Editing a minibinder against a Streptomyces anti-sigma factor

The target is the anti-sigma regulatory factor (Ser/Thr protein kinase) of Streptomyces misionensis.

Target sequence: MESAAVIAPVLREIPMDLPADPSAARLARIQARTVLTRLGWPGDQHLAIDILHALVDNAIEHGLTQEADGQCITACLSVTEAHELLIDVRDPAPSFPQFEEAKAGQLGRGLWDVVRQGAELTWFVTPNFTGKTVRAIVRAERERVGL

Starting binder sequence: MSEKYRRLARVFFDQAAGDGKIEGASAEDLLRMFERWIESGQGIRDPALRREALRALRRDRKAFEEYFEELLREYR

The two are predicted to dock like this:
Amino acid sequence: MESAAVIAPVLREIPMDLPADPSAARLARIQARTVLTRLGWPGDQHLAIDILHALVDNAIEHGLTQEADGQCITACLSVTEAHELLIDVRDPAPSFPQFEEAKAGQLGRGLWDVVRQGAELTWFVTPNFTGKTVRAIVRAERERVGL
Amino acid sequence: MSEKYRRLARVFFDQAAGDGKIEGASAEDLLRMFERWIESGQGIRDPALRREALRALRRDRKAFEEYFEELLREYR
């Protein structure tokens, strides 16, 4: 799992601005089909959309601050030179206590489902240290066959 | 110590507190844990920003330690 700290260069990326409210995941799902097609993602689009949905739900449920002024959630889908899809969701909460417990399903099933479906999951602070990005890394099926 | 890196120290502190890693830790312990956290890439993805943060931490260690002392007092 942790040998994936190095990410190949990003070839293309397409961001999506989402509302900081319960409609965000639905809106992300609607947009994602077009975005994945524009990215030329050769893998399972349904899987990628389900993972995006889970990460957006996490951001809405746990990633918003008490100050709701102008808050937004940003999703970004990227494809790397190594044929990886990066699913990034940025929120304004700059830490993720108990991230490993969440991956293990101890804090609900959302992020556990992401890992169970084969995605690698990580997080990091934004460059200005006022928020975080939660990232899922998905590989196309043929890389799993050992090309 | 710049405001940017004071924010980063607070991010680390909140993370560590939420993970139950503050118990019994001195400010000096937290400073060492913070440095390792940055070095590992757990918090900062960008290698260049990570190097910049480490330089700032190492230049201003006393200021960061004093800030962790303040945070520990508030935590209790």
């Amino acid at each position: 799992m942790e040998s994936a700290a190095v990410i190949a260069p990003v070839l293309r990326e397409i961001p999506m601005d989402l509302p900081a409210d319960p409609s965000a995941a639905r809106l992300a799902r609607i947009q994602a089909r077009t975005v994945l097609t524009r990215l030329g993602w050769p893998g399972d689009q349904h899987l990628a959309i389900d993972i995006l949905h889970a990460l957006v739900d996490n951001a809405i449920e746990h990633g918003l601050t008490q100050e709701a002024d102008g808050q937004c959630i940003t999703a970004c889908l990227s494809v790397t030179e190594a044929h990886e899809l990066l699913i990034d969701v940025r929120d304004p909460a700059p830490s993720f206590p108990q991230f490993e417990e969440a991956k293990a399903g101890q804090l609900g099933r959302g992020l556990w489902d992401v890992v169970r479906q084969g995605a690698e999951l990580t997080w990091f602070v934004t460059p200005n240290f006022t928020g975080k990005t939660v990232r899922a890394i998905v590989r196309a099926e043929r890389e799993r066959v050992g090309l | 110590m710049s405001e940017k890196y004071r924010r980063l120290a607070r991010v680390f502190f909140d993370q560590a507190a939420g993970d139950g890693k503050i118990e019994g830790a001195s400010a000096e312990d937290l400073l060492r844990m913070f440095e390792r956290w940055i070095e590992s890439g757990q918090g900062i993805r960008d290698p260049a920003l990570r190097r910049e943060a480490l330089r700032a931490l190492r230049r201003d260690r006393k200021a960061f330690e004093e800030y962790f002392e303040e945070l520990l007092r508030e935590y209790r």

All structures here are computed, and the effect of each edit is inferred from them rather than measured.

How is I44L expected to affect binding relative to the starting design? It likely impairs it, so the start remains the working design. In a binder loop, I44 rests against the target's F129, and leucine does the same. The two side chains differ only in branching, so shape may matter, but the contacts do not explain the loss.

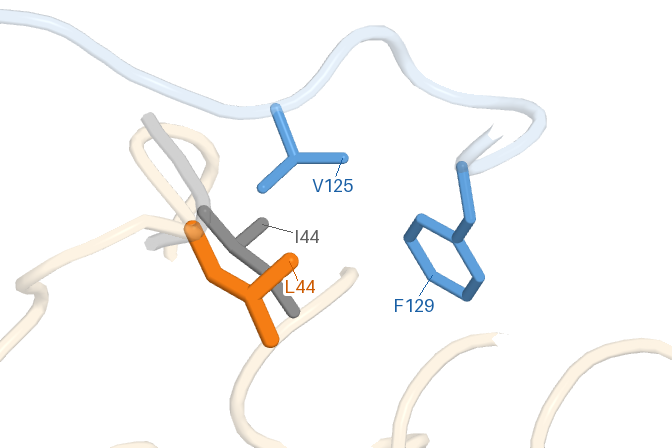
I44L beside target V125 and F129, with the old side chain gray, the new one orange and target residues blue. Only one of the repeated predictions is pictured each time, with dashes for its possible hydrogen bonds; the text follows the consensus of the predictions, so the two can differ.

Does the Y5V variant retain less affinity than the working design? Yes, it is predicted to retain less. Y5, in the binder's first helix, lies against target F129, whereas the shorter valine makes no lasting contact. Binder R7, I44 and L49 also lose their respective contacts with target T130, F129 and P127, suggesting that the tyrosine helps seat the whole patch.

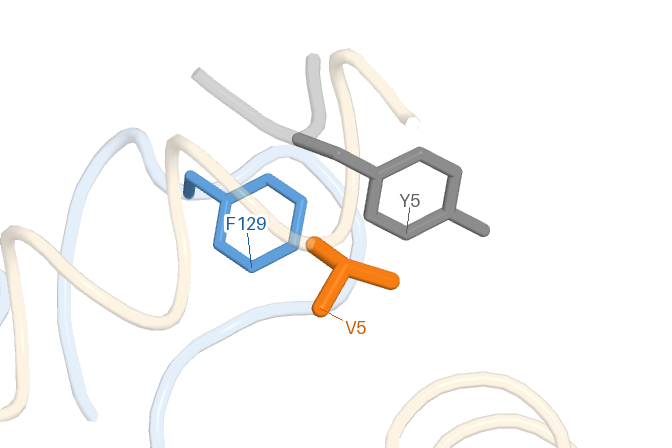
Y5V beside target F129.

Would L49M compromise the binder's hold? Yes, the model suggests it would. L49, in the binder's third helix, touches target P127 and F129, and methionine keeps both partners. A longer, more flexible chain may fit less snugly, though the contacts themselves reveal no cause.

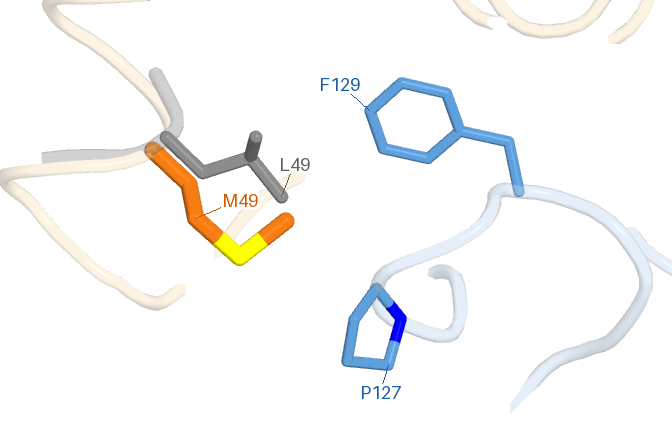
L49M with target P127 and F129.

Would the Q42M variant bind more weakly than the working design, or more strongly? Much more weakly, by prediction. The binder's loop residue Q42 only grazes target W123 and F124, yet with methionine the binder cannot be placed reliably. Such light contacts do not account for so large a loss, though the position may prefer a polar side chain.

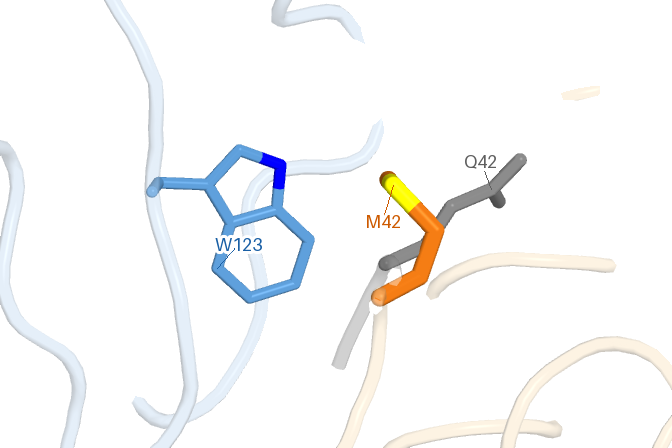
Q42M near target W123.

What is the expected outcome of R7M? Binding is likely to be greatly impaired. From the first helix, binder R7 hydrogen-bonds to the backbone of target N128 and leans on target T130. The variant yields no trustworthy complex. Methionine offers a long chain without arginine's hydrogen-bond donors, so the polar tip is probably important.

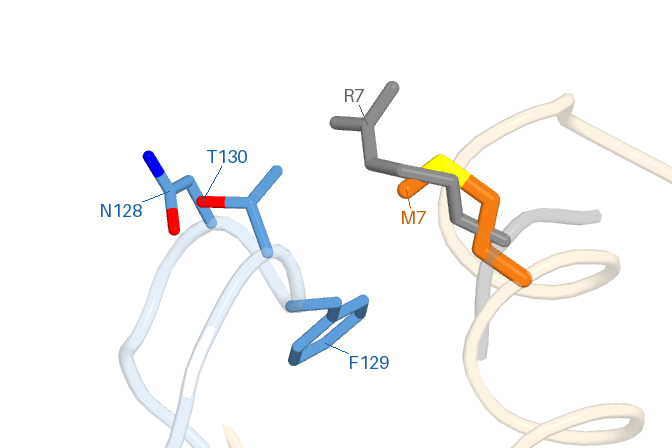
R7M with target N128, F129 and T130.

Does D19N leave the binder with less affinity? Yes, the modelled affinity falls. Binder D19, in the first helix, hydrogen-bonds to the backbone of target Q98 but sits near the like charge of target E101. Asparagine removes that charge and bonds to the backbone of target P97 instead, while binder Q15 gains a contact with that proline. Easing an apparent repulsion is not enough here, perhaps because the original bond is worth more.

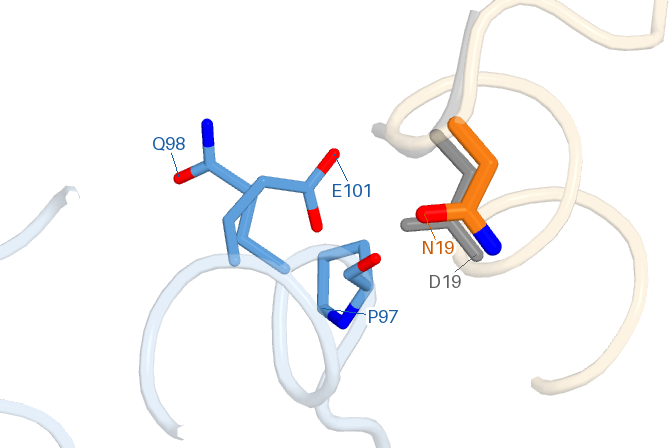
D19N with target P97, Q98 and E101.

Would G18H loosen the hold on the target? That is unlikely, as the hold is predicted to tighten. Binder G18, in the first helix, scarcely reaches target P97 and Q98. Histidine lies against both and against target E101, and hydrogen-bonds to E101 and the P97 backbone. Filling this space with a ring capable of polar bonds plausibly explains the gain.

Its neighbors adjust too. Binder V11 meets target V125, and binder D14 bonds to target S95. Binder Q15 gives up target F96 and W123 for a bond to the P97 backbone. G18H joins the working design.

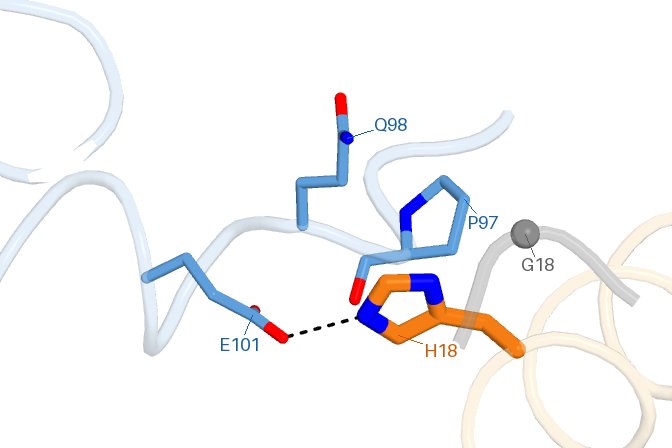
G18H with target P97, Q98 and E101.

Would H18V make binding weaker or stronger? Far weaker, according to the model, which finds no dependable binding arrangement. Valine is short and nonpolar, so it cannot reproduce the histidine's side-chain hydrogen bond to target E101 and probably covers target P97 and Q98 less well. H18 stays.

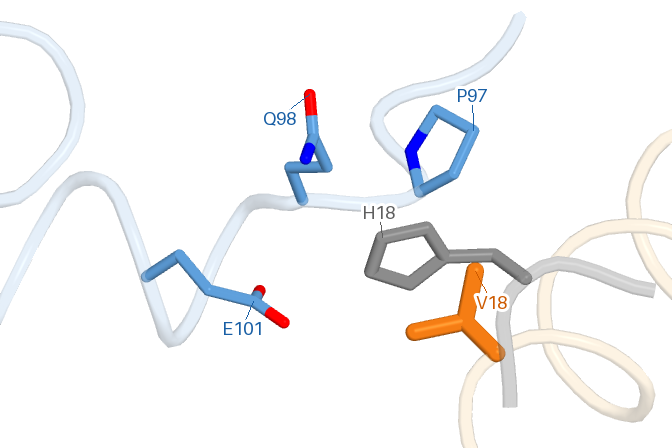
H18V with target P97, Q98 and E101.

How is R45D expected to compare with the working design? Binding is likely comparable, and the edit is not kept. Arginine and aspartate both touch target F124 from this binder loop position. Since reversing the charge changes so little, charge here seems not to be decisive.

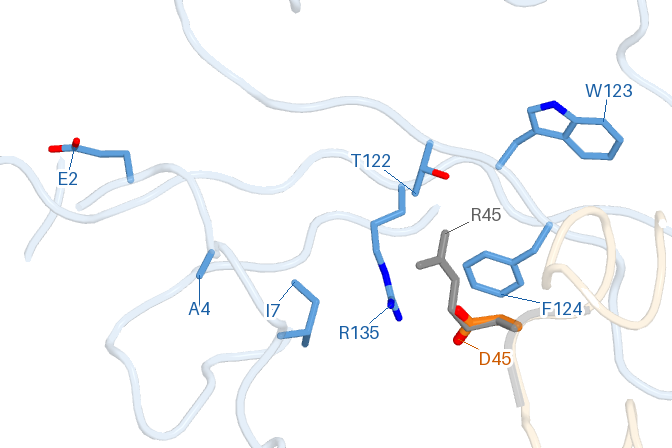
R45D among target residues including W123, F124 and R135.

Does the E3A variant lose affinity? No, it is predicted to retain about the same. Neither glutamate nor alanine has a consistent target partner at this spot early in the binder's first helix, which fits the neutral result. The working design keeps E3.

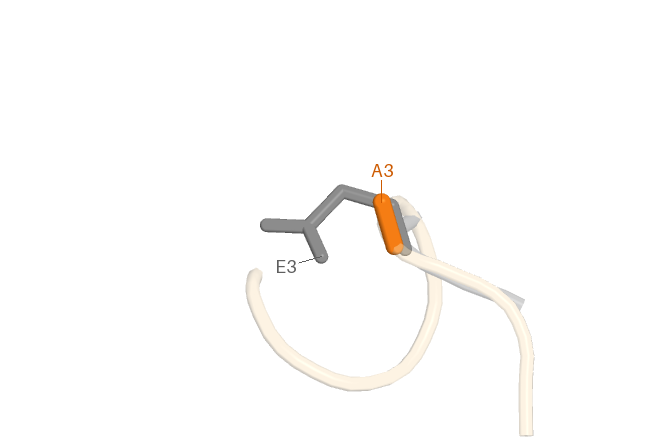
E3A, with no target residue near enough to draw.

Would L49F compromise the hold? Yes, and the predicted loss is severe. In the working design, binder L49 sits against target P127. With phenylalanine the binder's placement becomes uncertain. Taken with the methionine result, this suggests a site that suits leucine's shape better than a longer or bulkier hydrophobic group.

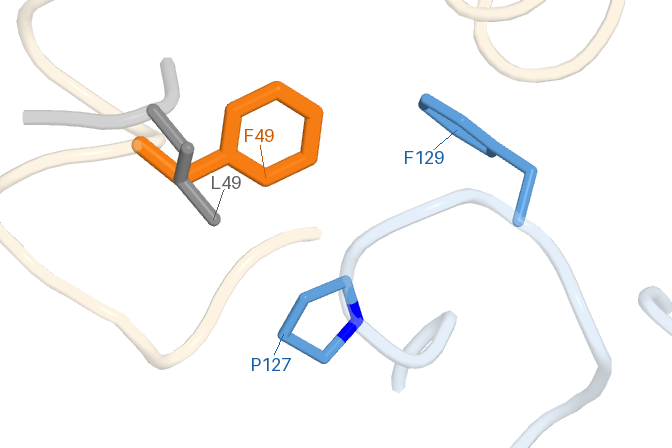
L49F with target P127 and F129.

Would the L8S variant be the weaker binder or the stronger? Much the weaker, the prediction says. L8, in the binder's first helix, presses against target F129, and the serine variant has no convincing docked structure. A small polar group probably leaves that aromatic ring without a needed hydrophobic partner.

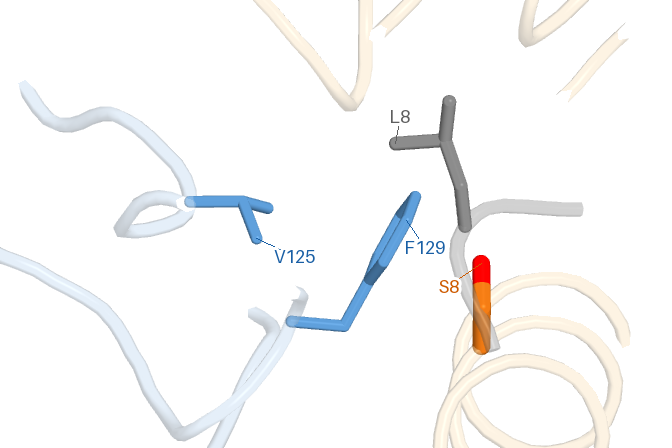
L8S with target V125 and F129.

What is Y5L expected to do to binding? It likely impairs it greatly. Binder Y5 contacts target F129, and with leucine the model cannot settle on a complex. Both valine and leucine fall short here, so hydrophobicity alone appears insufficient. Tyrosine's ring, reach or hydroxyl may be what counts.

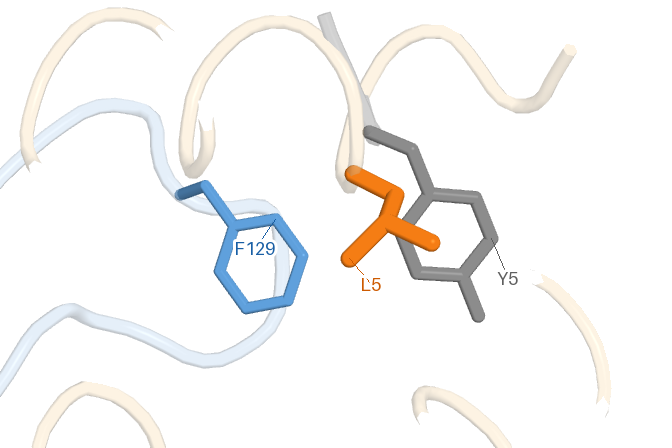
Y5L beside target F129, with the variant laid onto the earlier design's pose.

Does the Q42K variant retain less affinity than the working design? No, it is predicted to hold more, and this step is carried forward. Binder Q42 brushes target W123, and lysine only skims target W123 and F124, so the contacts leave the gain unexplained. Set beside the methionine result, it hints that this loop position prefers a polar or positively charged tip.

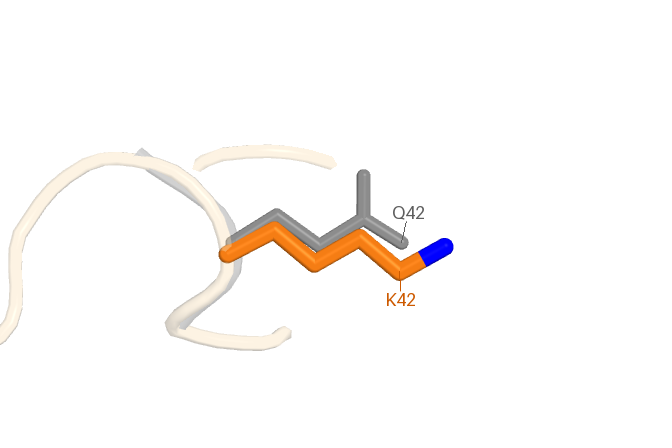
Q42K, with no target residue close enough to be shown.

Would L8F undermine the binder's hold? Yes, the computed hold weakens sharply. Binder L8 lies against target F129, but a second phenylalanine opposite that ring gives no reliable complex. As serine also fares poorly, the position seems to need a nonpolar side chain of about leucine's size.

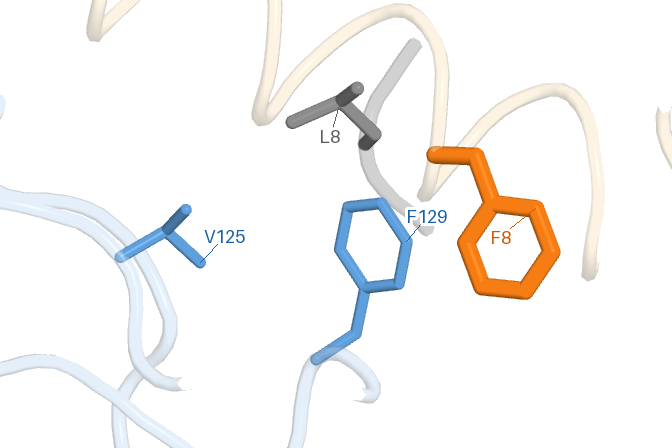
L8F with target V125 and F129.

Would the G43R variant bind more weakly or more strongly? Far more strongly, by prediction. Binder G43 already joins the loop to target V125 through a hydrogen bond between backbones. Arginine preserves it, adds a salt bridge to target E2, and lies along target W123 while bonding to its backbone. Elsewhere, binder K42 reaches target S3, and binder V11 trades target V125 for target S95. The gain probably comes from adding charged and nonpolar contacts without sacrificing the backbone bond. G43R enters the working design.

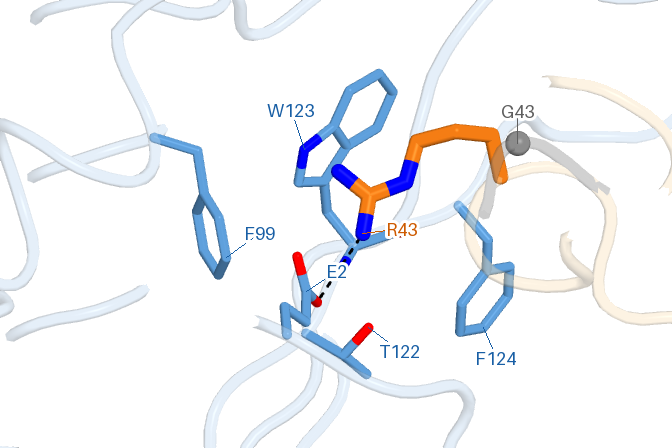
G43R with target E2, F99, T122, W123 and F124.

What binding outcome is expected of Q15N? It is likely comparable to the working design, so Q15 stays. In the first helix, binder Q15 touches target P97 and hydrogen-bonds to its backbone. The shorter asparagine bonds to target S95 instead and touches target P97 and W123. One set of contacts seems to compensate for the other.

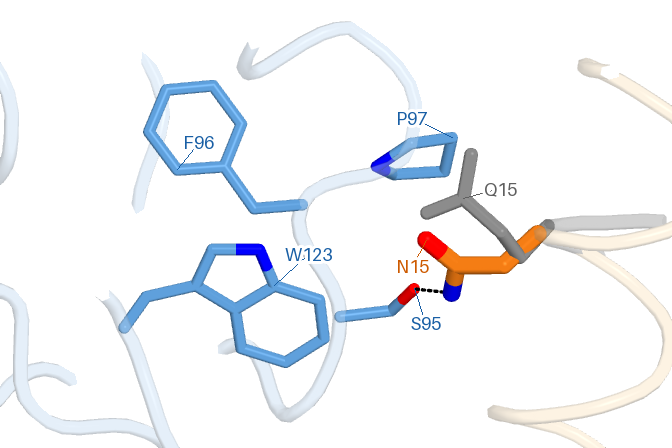
Q15N with target S95, F96, P97 and W123.

The best design overall is G18H+Q42K+G43R, which is predicted to bind far better than the start and has a confidently modelled interface.

Final binder sequence: MSEKYRRLARVFFDQAAHDGKIEGASAEDLLRMFERWIESGKRIRDPALRREALRALRRDRKAFEEYFEELLREYR

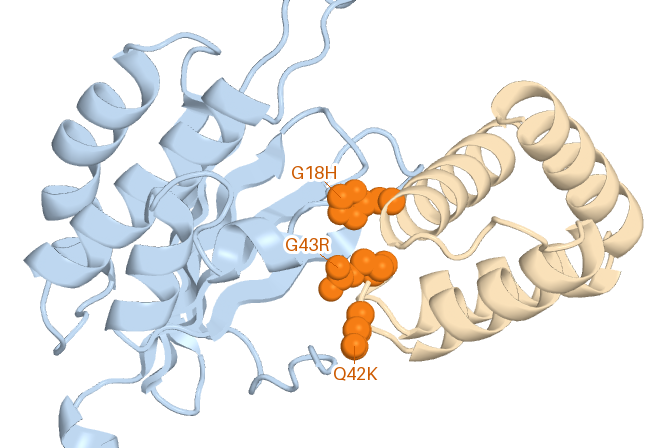
The final complex, with the target pale blue, the binder pale orange and the side chains of G18H+Q42K+G43R as orange spheres.

The predictions favor a binder that closely fits the target loop from P127 to T130. Binder K4, Y5, R7, L8 and L49 gather around target F129. Among the residues tried, the preferences are tyrosine at 5, leucine at 8 and 49, isoleucine at nearby 44, and arginine at 7 for its bond to the target's N128 backbone. Shrinking, enlarging or reshaping those side chains is best avoided, since even conservative swaps lower predicted binding.

Around target P97, Q98 and E101, the predictions favor a hydrogen-bonding histidine at binder position 18 over glycine or valine, and accept either amide at 15. Aspartate beats asparagine at 19, at least in the starting design. In the binder loop they favor lysine at 42 and arginine at 43, which in the final complex together engage target E2, S3 and W123 while keeping the backbone bond to target V125. Binder positions 3 and 45 tolerate the charge changes tried, whereas the nonpolar replacements at 7, 18 and 42 all bring large predicted losses.